Q: The target is a phage tail assembly chaperone from Acinetobacter tandoii.

Target sequence: MNTANAIALPNLASLFLAAADNREIETHEIEGLGKVGIKKLSIAARDEWVASEKHSTICLLQNAVCDPDTGSLVLKEIELERLKELPTTIVDSLIEKIFKHNGMKTVKDLREEQQSEELKNSKADQS

Starting nanobody, numbered sequentially: QVKLQESGGGLVQPGGSLRLSCASSVPVRVFNVMGWYRQAPGKQRELVAGIYSDLGTYYADSVKGRFTISRDDAKNTVFLQMNSLTTEDTAVYYCNAIRELLGVVFNYWGQGTQVTVSS

This is the structural model for those sequences.
């Protein structure tokens, strides 16, 4: 890496590390809560969500909902039993924003839906 | 890091048996369905067998009565017992797992294991 400037450009590996350390936050005003940050999920957070056996919705929230100013994953500091008491309307609103911010598509989307339906329909055909 | 790792493939004579394993890095019971696909050279990947979270099973017509799929939750592994193999069973066998969460579908594939049936 070499430039006429005195500043060296980051190598590709450091750009990946910077992306991991600085995951984008969107700020939203949530009725009943005020300003809330929605942080892009890491691969690890997504994998944790997929692997969760219980409380998968809370797992998702804990890894995405943050302080909009600091990026701190504030729901990780709250006891599970208290998180279970969150109103469903607040939770559904947060989930919608998490999906939008992360570009996540539901079963009504695209060809992934078709592959999933093919396997499920094969079970029904044999029942 | 959800990972699926197949093993148990190899070379076998017609009429022989093989048992494929698919080890999961996460509990297999979280998946809505796990299964086996196979792909012979020049052909499209085809569904061979599946096992659902309620332990219901599916088999392609070409393997019914010869293949048995099973799941061992303690080992985080799905098995495919293949009996009475023929040259038409020669293919790469891929493990597949599907999880649906809040309407979002996650679809995972192993790297595949080669099964070759020849004399």
């Amino acid at each position: 890496m070499n430039t006429a400037n005195a500043i060296a450009l980051p190598n590709l590996a450091s750009l990946f590390l910077a992306a991991a350390d600085n995951r984008e936050i969107e700020t939203h005003e949530i009725e009943g809560l005020g300003k809330v940050g929605i942080k892009k999920l890491s691969i690890a957070a997504r994998d944790e969500w997929v692997a969760s056996e219980k409380h998968s919705t809370i797992c998702l929230l804990q890894n995405a909902v943050c302080d909009p100013d600091t990026g701190s994953l504030v729901l990780k500091e709250i006891e599970l039993e208290r998180l279970k008491e969150l109103p469903t309307t607040i939770v559904d609103s947060l989930i919608e924003k998490i999906f939008k911010h992360n570009g996540m598509k539901t079963v009504k989307d695209l060809r992934e839906e078709q592959q999933s339906e093919e396997l499920k329909n094969s079970k029904a055909d044999q029942s | 890091q959800v990972k699926l790792q197949e093993s148990g493939g190899g070379l076998v004579q017609p009429g022989g048996s093989l048992r494929l394993s698919c080890a999961s890095s996460v509990p297999v019971r979280v998946f809505n369905v796990m299964g086996w696909y196979r792909q012979a050279p020049g052909k499209q990947r085809e569904l061979v067998a599946g096992i659902y979270s309620d332990l219901g099973t599916y088999y392609a017509d070409s393997v019914k009565g010869r293949f048995t799929i099973s799941r061992d939750d303690a080992k985080n592994t799905v098995f495919l017992q293949m009996n009475s193999l023929t040259t038409e069973d020669t293919a790469v066998y891929y493990c597949n797992a599907i999880r649906e969460l809040l309407g979002v579908v996650f679809n995972y594939w192993g790297q595949g294991t080669q099964v070759t049936v020849s004399s």

Every structure and effect on binding described here comes from computation rather than experiment.

How does the nanobody mutant V26I/V104Y fare?

A: It is computed to be favorable and becomes the current lead. In CDR3, V104 touched only the target's F99, whereas tyrosine also reaches W49 and M104 and hydrogen-bonds to R46. In CDR1, I26 keeps valine's contact with target A51. Tyrosine seems the likelier contributor, but the edits come together and the pose shifts.

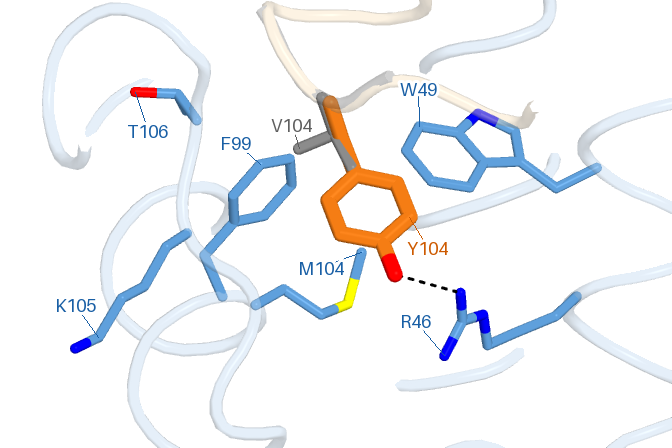
V104Y near target R46, W49, F99 and M104, with the old side chain gray, the new one orange and target residues blue. Only one of the repeated predictions is pictured each time, with dashes for its possible hydrogen bonds; the description keeps to bonds found in a majority of the models.

Q: What about Y104W?

A: This edit is computed to be strongly unfavorable, and no reliable pose emerges. Tryptophan is bulkier and lacks tyrosine's hydroxyl, so it may neither fit the site nor bond to target R46.

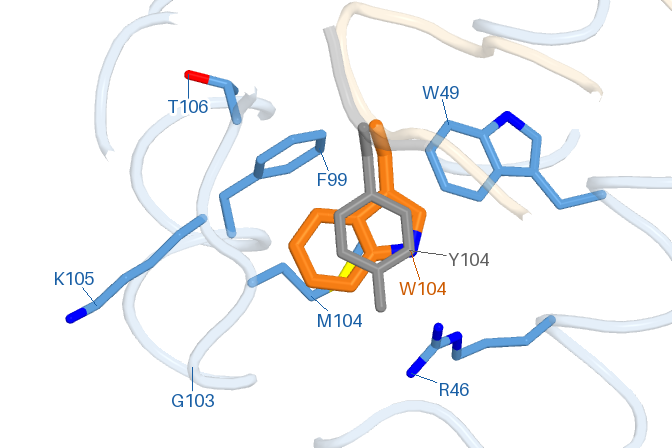
Y104W overlaid on the lead's pose, near target R46, W49 and F99.

Q: And L101I/Y104V?

A: The pair is computed to be unfavorable. In CDR3, I101 keeps target W49 and adds S56. V104 still meets W49, F99 and M104 but cannot hydrogen-bond to R46, a plausible cost.

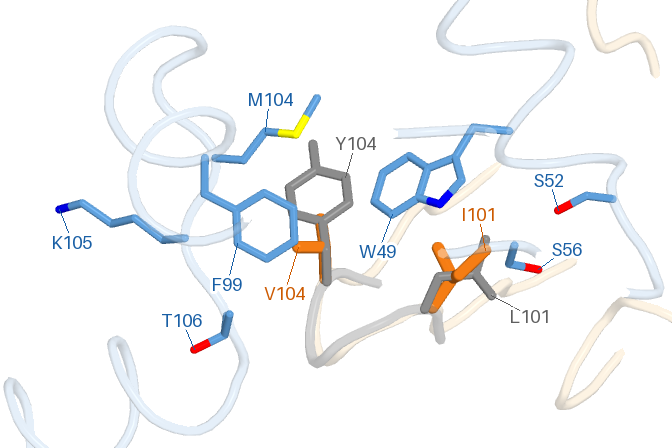
L101I/Y104V near target W49, S56, F99 and M104.

Q: What does L102N/G103S do?

A: It is computed to be very unfavorable. Binder L102 lay against the target's hydrophobic W49, I95 and F99. Asparagine hydrogen-bonds to W49 and T57 but loses I95 and F99, probably a poor trade. S103 keeps glycine's backbone bond to target V107 and adds contact with T106.

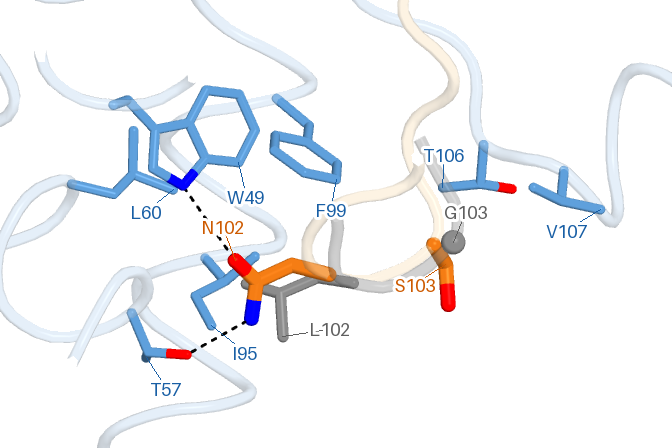
L102N/G103S near target W49, T57, I95 and T106, with the old binder overlaid on the new pose.

Q: How about G103T alone?

A: That is computed to be sharply unfavorable, with no dependable pose. Glycine pairs its backbone with that of target V107, and a side chain may crowd the site or strain the loop.

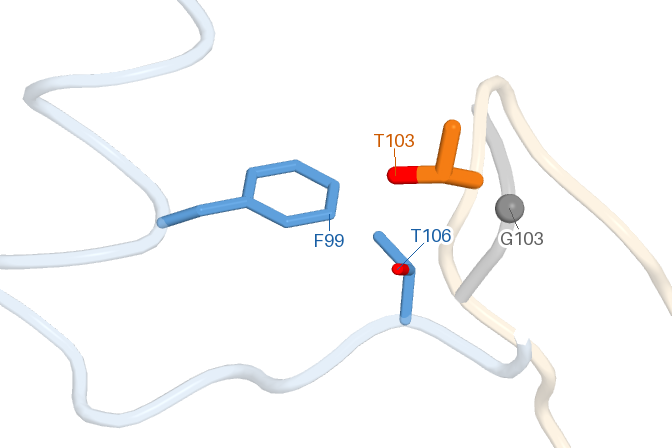
G103T overlaid on the lead's pose, near target F99 and T106.

Q: And R99Q in CDR3?

A: Here the effect is computed to be heavily unfavorable, and the pose is uncertain. Arginine rests on target V50 and hydrogen-bonds to the backbone of V50 and S52. Shorter, neutral glutamine probably cannot reproduce those bonds.

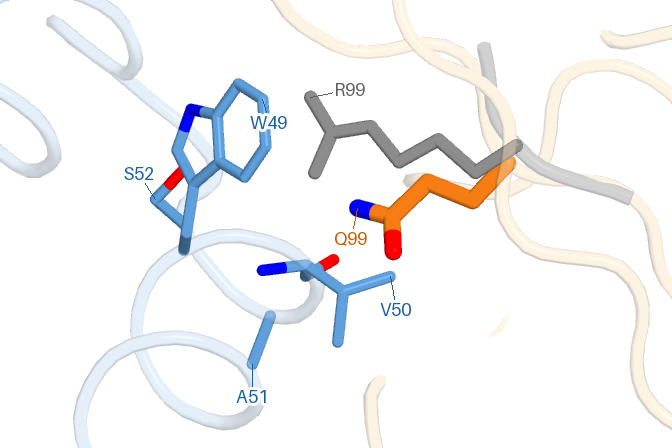
R99Q overlaid on the lead's pose, near target V50 and S52.

Q: What happens with R29T/L102Y?

A: This mutant is computed to be highly unfavorable and cannot be placed reliably. Threonine cannot make the salt bridge from CDR1 to target E53, and tyrosine may be too large for leucine's spot by W49 and I95. Either could be responsible.

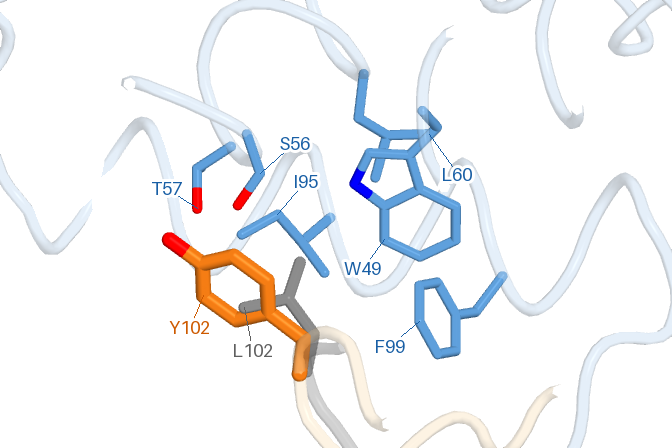
L102Y overlaid on the lead's pose, near target W49, I95 and F99.

Q: And I26F/L101V?

A: It is computed to be markedly unfavorable, leaving no trustworthy pose. Phenylalanine adds bulk beside target A51, while valine shortens the side chain that meets W49. Their effects cannot be separated.

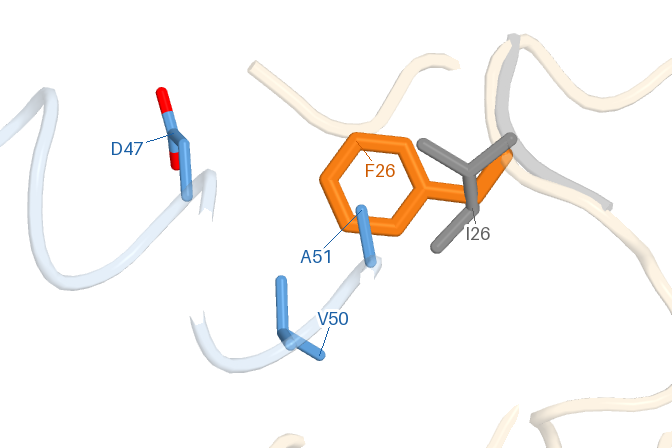
I26F overlaid on the lead's pose, near target D47, V50 and A51.

Q: What about L101V/L102Y?

A: Together they are computed to be strongly unfavorable, and no pose is convincing. Both leucines sat against target W49, so shrinking one and enlarging the other may spoil the fit.

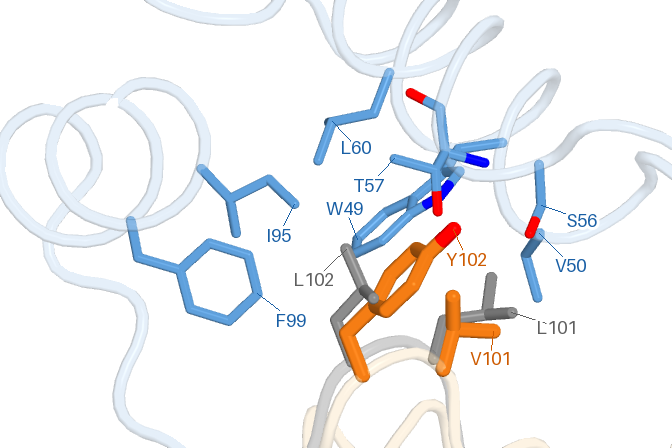
L101V/L102Y overlaid on the lead's pose, near target W49, I95 and F99.

Q: How does N32D in CDR1 fare?

A: It is computed to be favorable and joins the current lead. Neither asparagine nor aspartate touches the target steadily. Binder I26 gains contact with target V50, but the contacts offer no clear explanation.

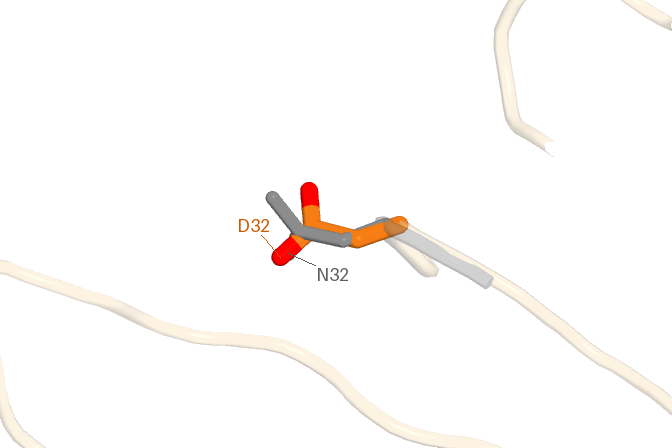
N32D, with no target residue close enough to draw.

Q: What does L101I/Y104V do on this background?

A: Again it is computed to be unfavorable. I101 touches target V50 as well as W49, but V104 meets only F99 and T106, giving up W49, M104 and the bond to R46.

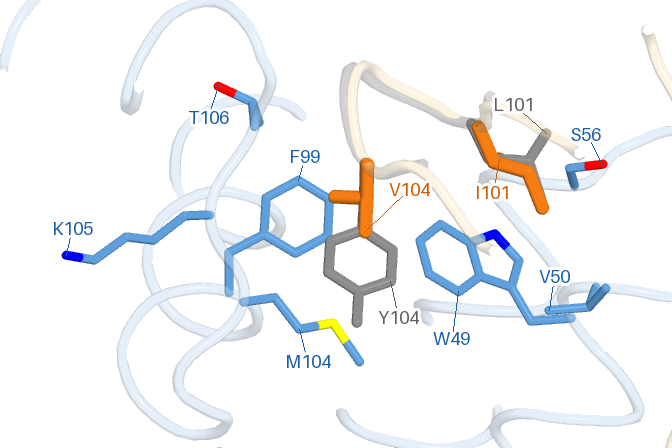
L101I/Y104V near target W49, V50, F99 and T106.

Q: And L102F/Y108D?

A: The combination is computed to be very unfavorable, with no credible pose. Phenylalanine may crowd target W49 and I95, while aspartate puts a charge where a CDR3 tyrosine covered hydrophobic V50. Neither edit is isolated.

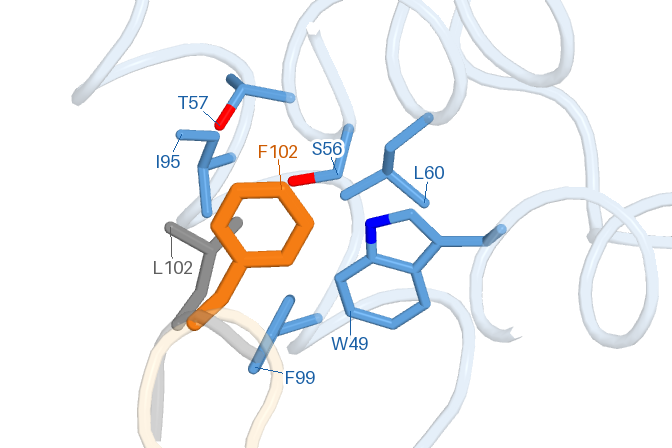
L102F overlaid on the lead's pose, near target W49 and I95.

Q: What about I26Y/Y104L?

A: This mutant is computed to be steeply unfavorable. Y26 keeps target V50 and A51 and adds a hydrogen bond to the backbone of D47. L104 retains W49, F99 and M104 and adds K105 and T106, but loses R46.

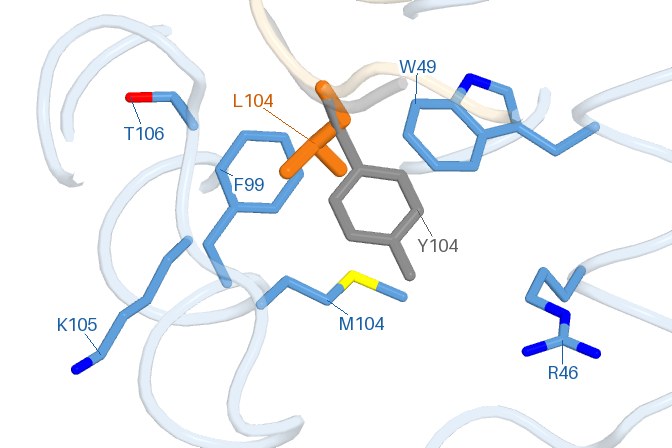
Y104L near target R46, W49, F99 and M104.

Q: And Y104L by itself?

A: Alone, it is also computed to be strongly unfavorable, so this edit could account for the previous result. Leucine makes the same contacts as in that mutant, suggesting that hydrophobic packing cannot replace tyrosine's ring and its bond to target R46.

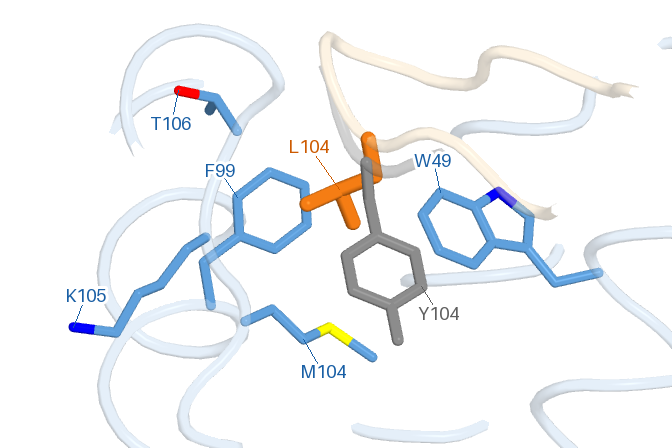
Y104L near target W49, F99 and M104, with the old binder overlaid on the new pose.

Q: What does P27R/F31W do in CDR1?

A: It is computed to be favorable, and both edits enter the current lead. Proline only grazed target E53, whereas arginine forms a salt bridge with it. Tryptophan reaches target V50, where phenylalanine had no steady contact. These gains may outweigh the lost contacts of binder Q1 with D47 and I26 with V50, though neither edit can be credited alone.

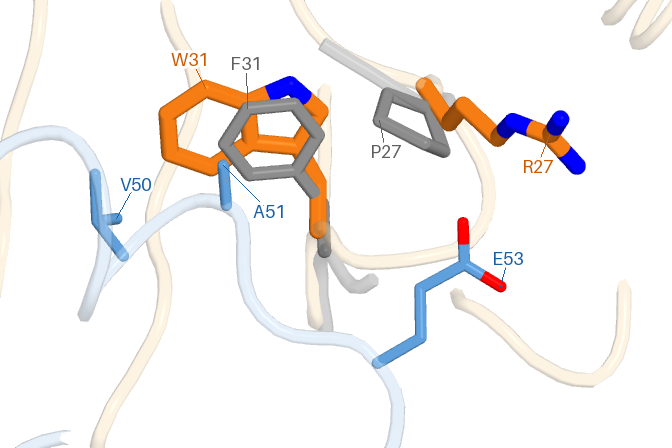
P27R/F31W near target V50, A51 and E53.

Q: And R29H?

A: It is computed to be about neutral, so the lead keeps arginine. The salt bridge to target E53 becomes a hydrogen bond, which may suffice with binder R27 also engaging that glutamate.

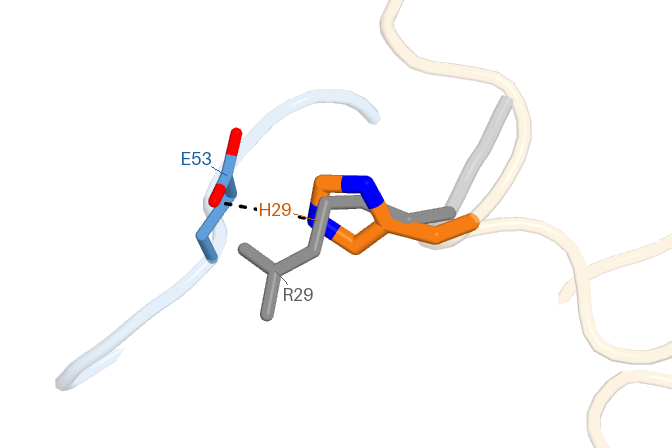
R29H beside target E53.

Q: How about R27K/G103Y?

A: The pair is computed to be highly unfavorable. Lysine preserves the salt bridge to target E53, and Y103 keeps the backbone bond to V107 while touching T106. The contacts don't explain the drop, though G103T points to the loss of glycine.

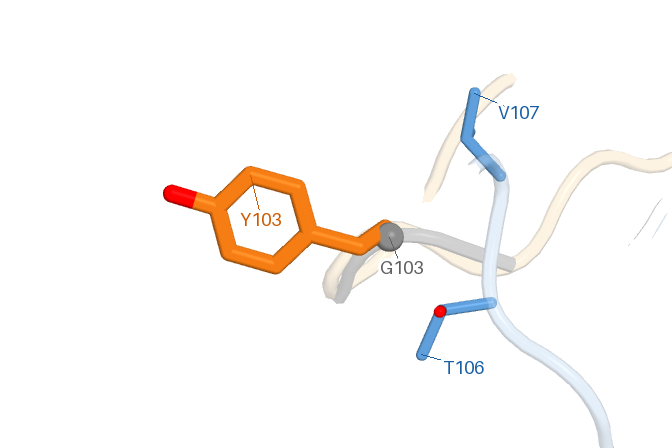
G103Y near target T106 and V107, with the old binder overlaid on the new pose.

Q: And R29K/L101R?

A: This mutant is computed to be very unfavorable. K29 loses steady contact with target E53. R101 keeps W49, adds S56 and hydrogen-bonds to the backbone of S52, but brings a charge into a hydrophobic contact. Either edit may be costly.

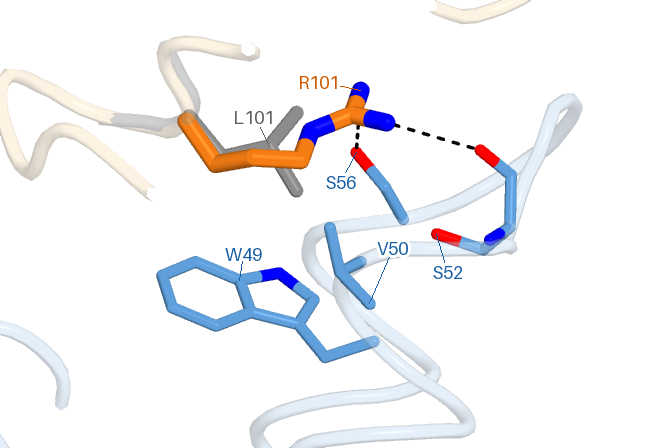
L101R near target W49, S52 and S56.

Q: Which design comes out best overall?

A: The one carrying V26I/P27R/F31W/N32D/V104Y. It is computed to be far more favorable than the start, with a confidently predicted interface.

Final sequence: QVKLQESGGGLVQPGGSLRLSCASSIRVRVWDVMGWYRQAPGKQRELVAGIYSDLGTYYADSVKGRFTISRDDAKNTVFLQMNSLTTEDTAVYYCNAIRELLGYVFNYWGQGTQVTVSS

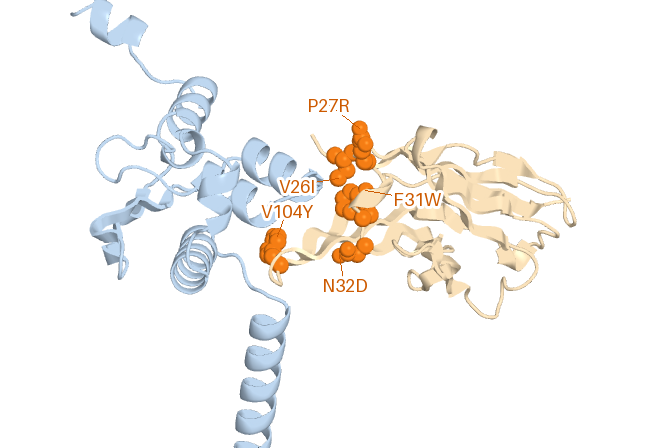
The final complex, with the target pale blue, the binder pale orange and changed side chains as orange spheres.

Q: What does this target want from a binder?

A: The predictions favor a CDR3 that combines hydrophobic packing with specific hydrogen bonds. Single edits give the clearest evidence for binder Y104, reaching target R46 while packing against W49, F99 and M104; R99, bonding to the backbone of V50 and S52; and G103, pairing with V107. Leucines at binder 101 and 102 cover target W49, with L102 also reaching I95, though their replacements appear only in pairs. Binder F106 and Y108 add aromatic cover over V50.

In CDR1, the predictions favor isoleucine at 26 against target A51, tryptophan at 31 against V50, and arginines at 27 and 29 facing E53, with histidine tolerated at 29. Aspartate at 32 helps for unclear reasons.

They argue against adding a side chain at binder 103, shortening R99 or replacing Y104, and more tentatively against polar or aromatic residues at 102.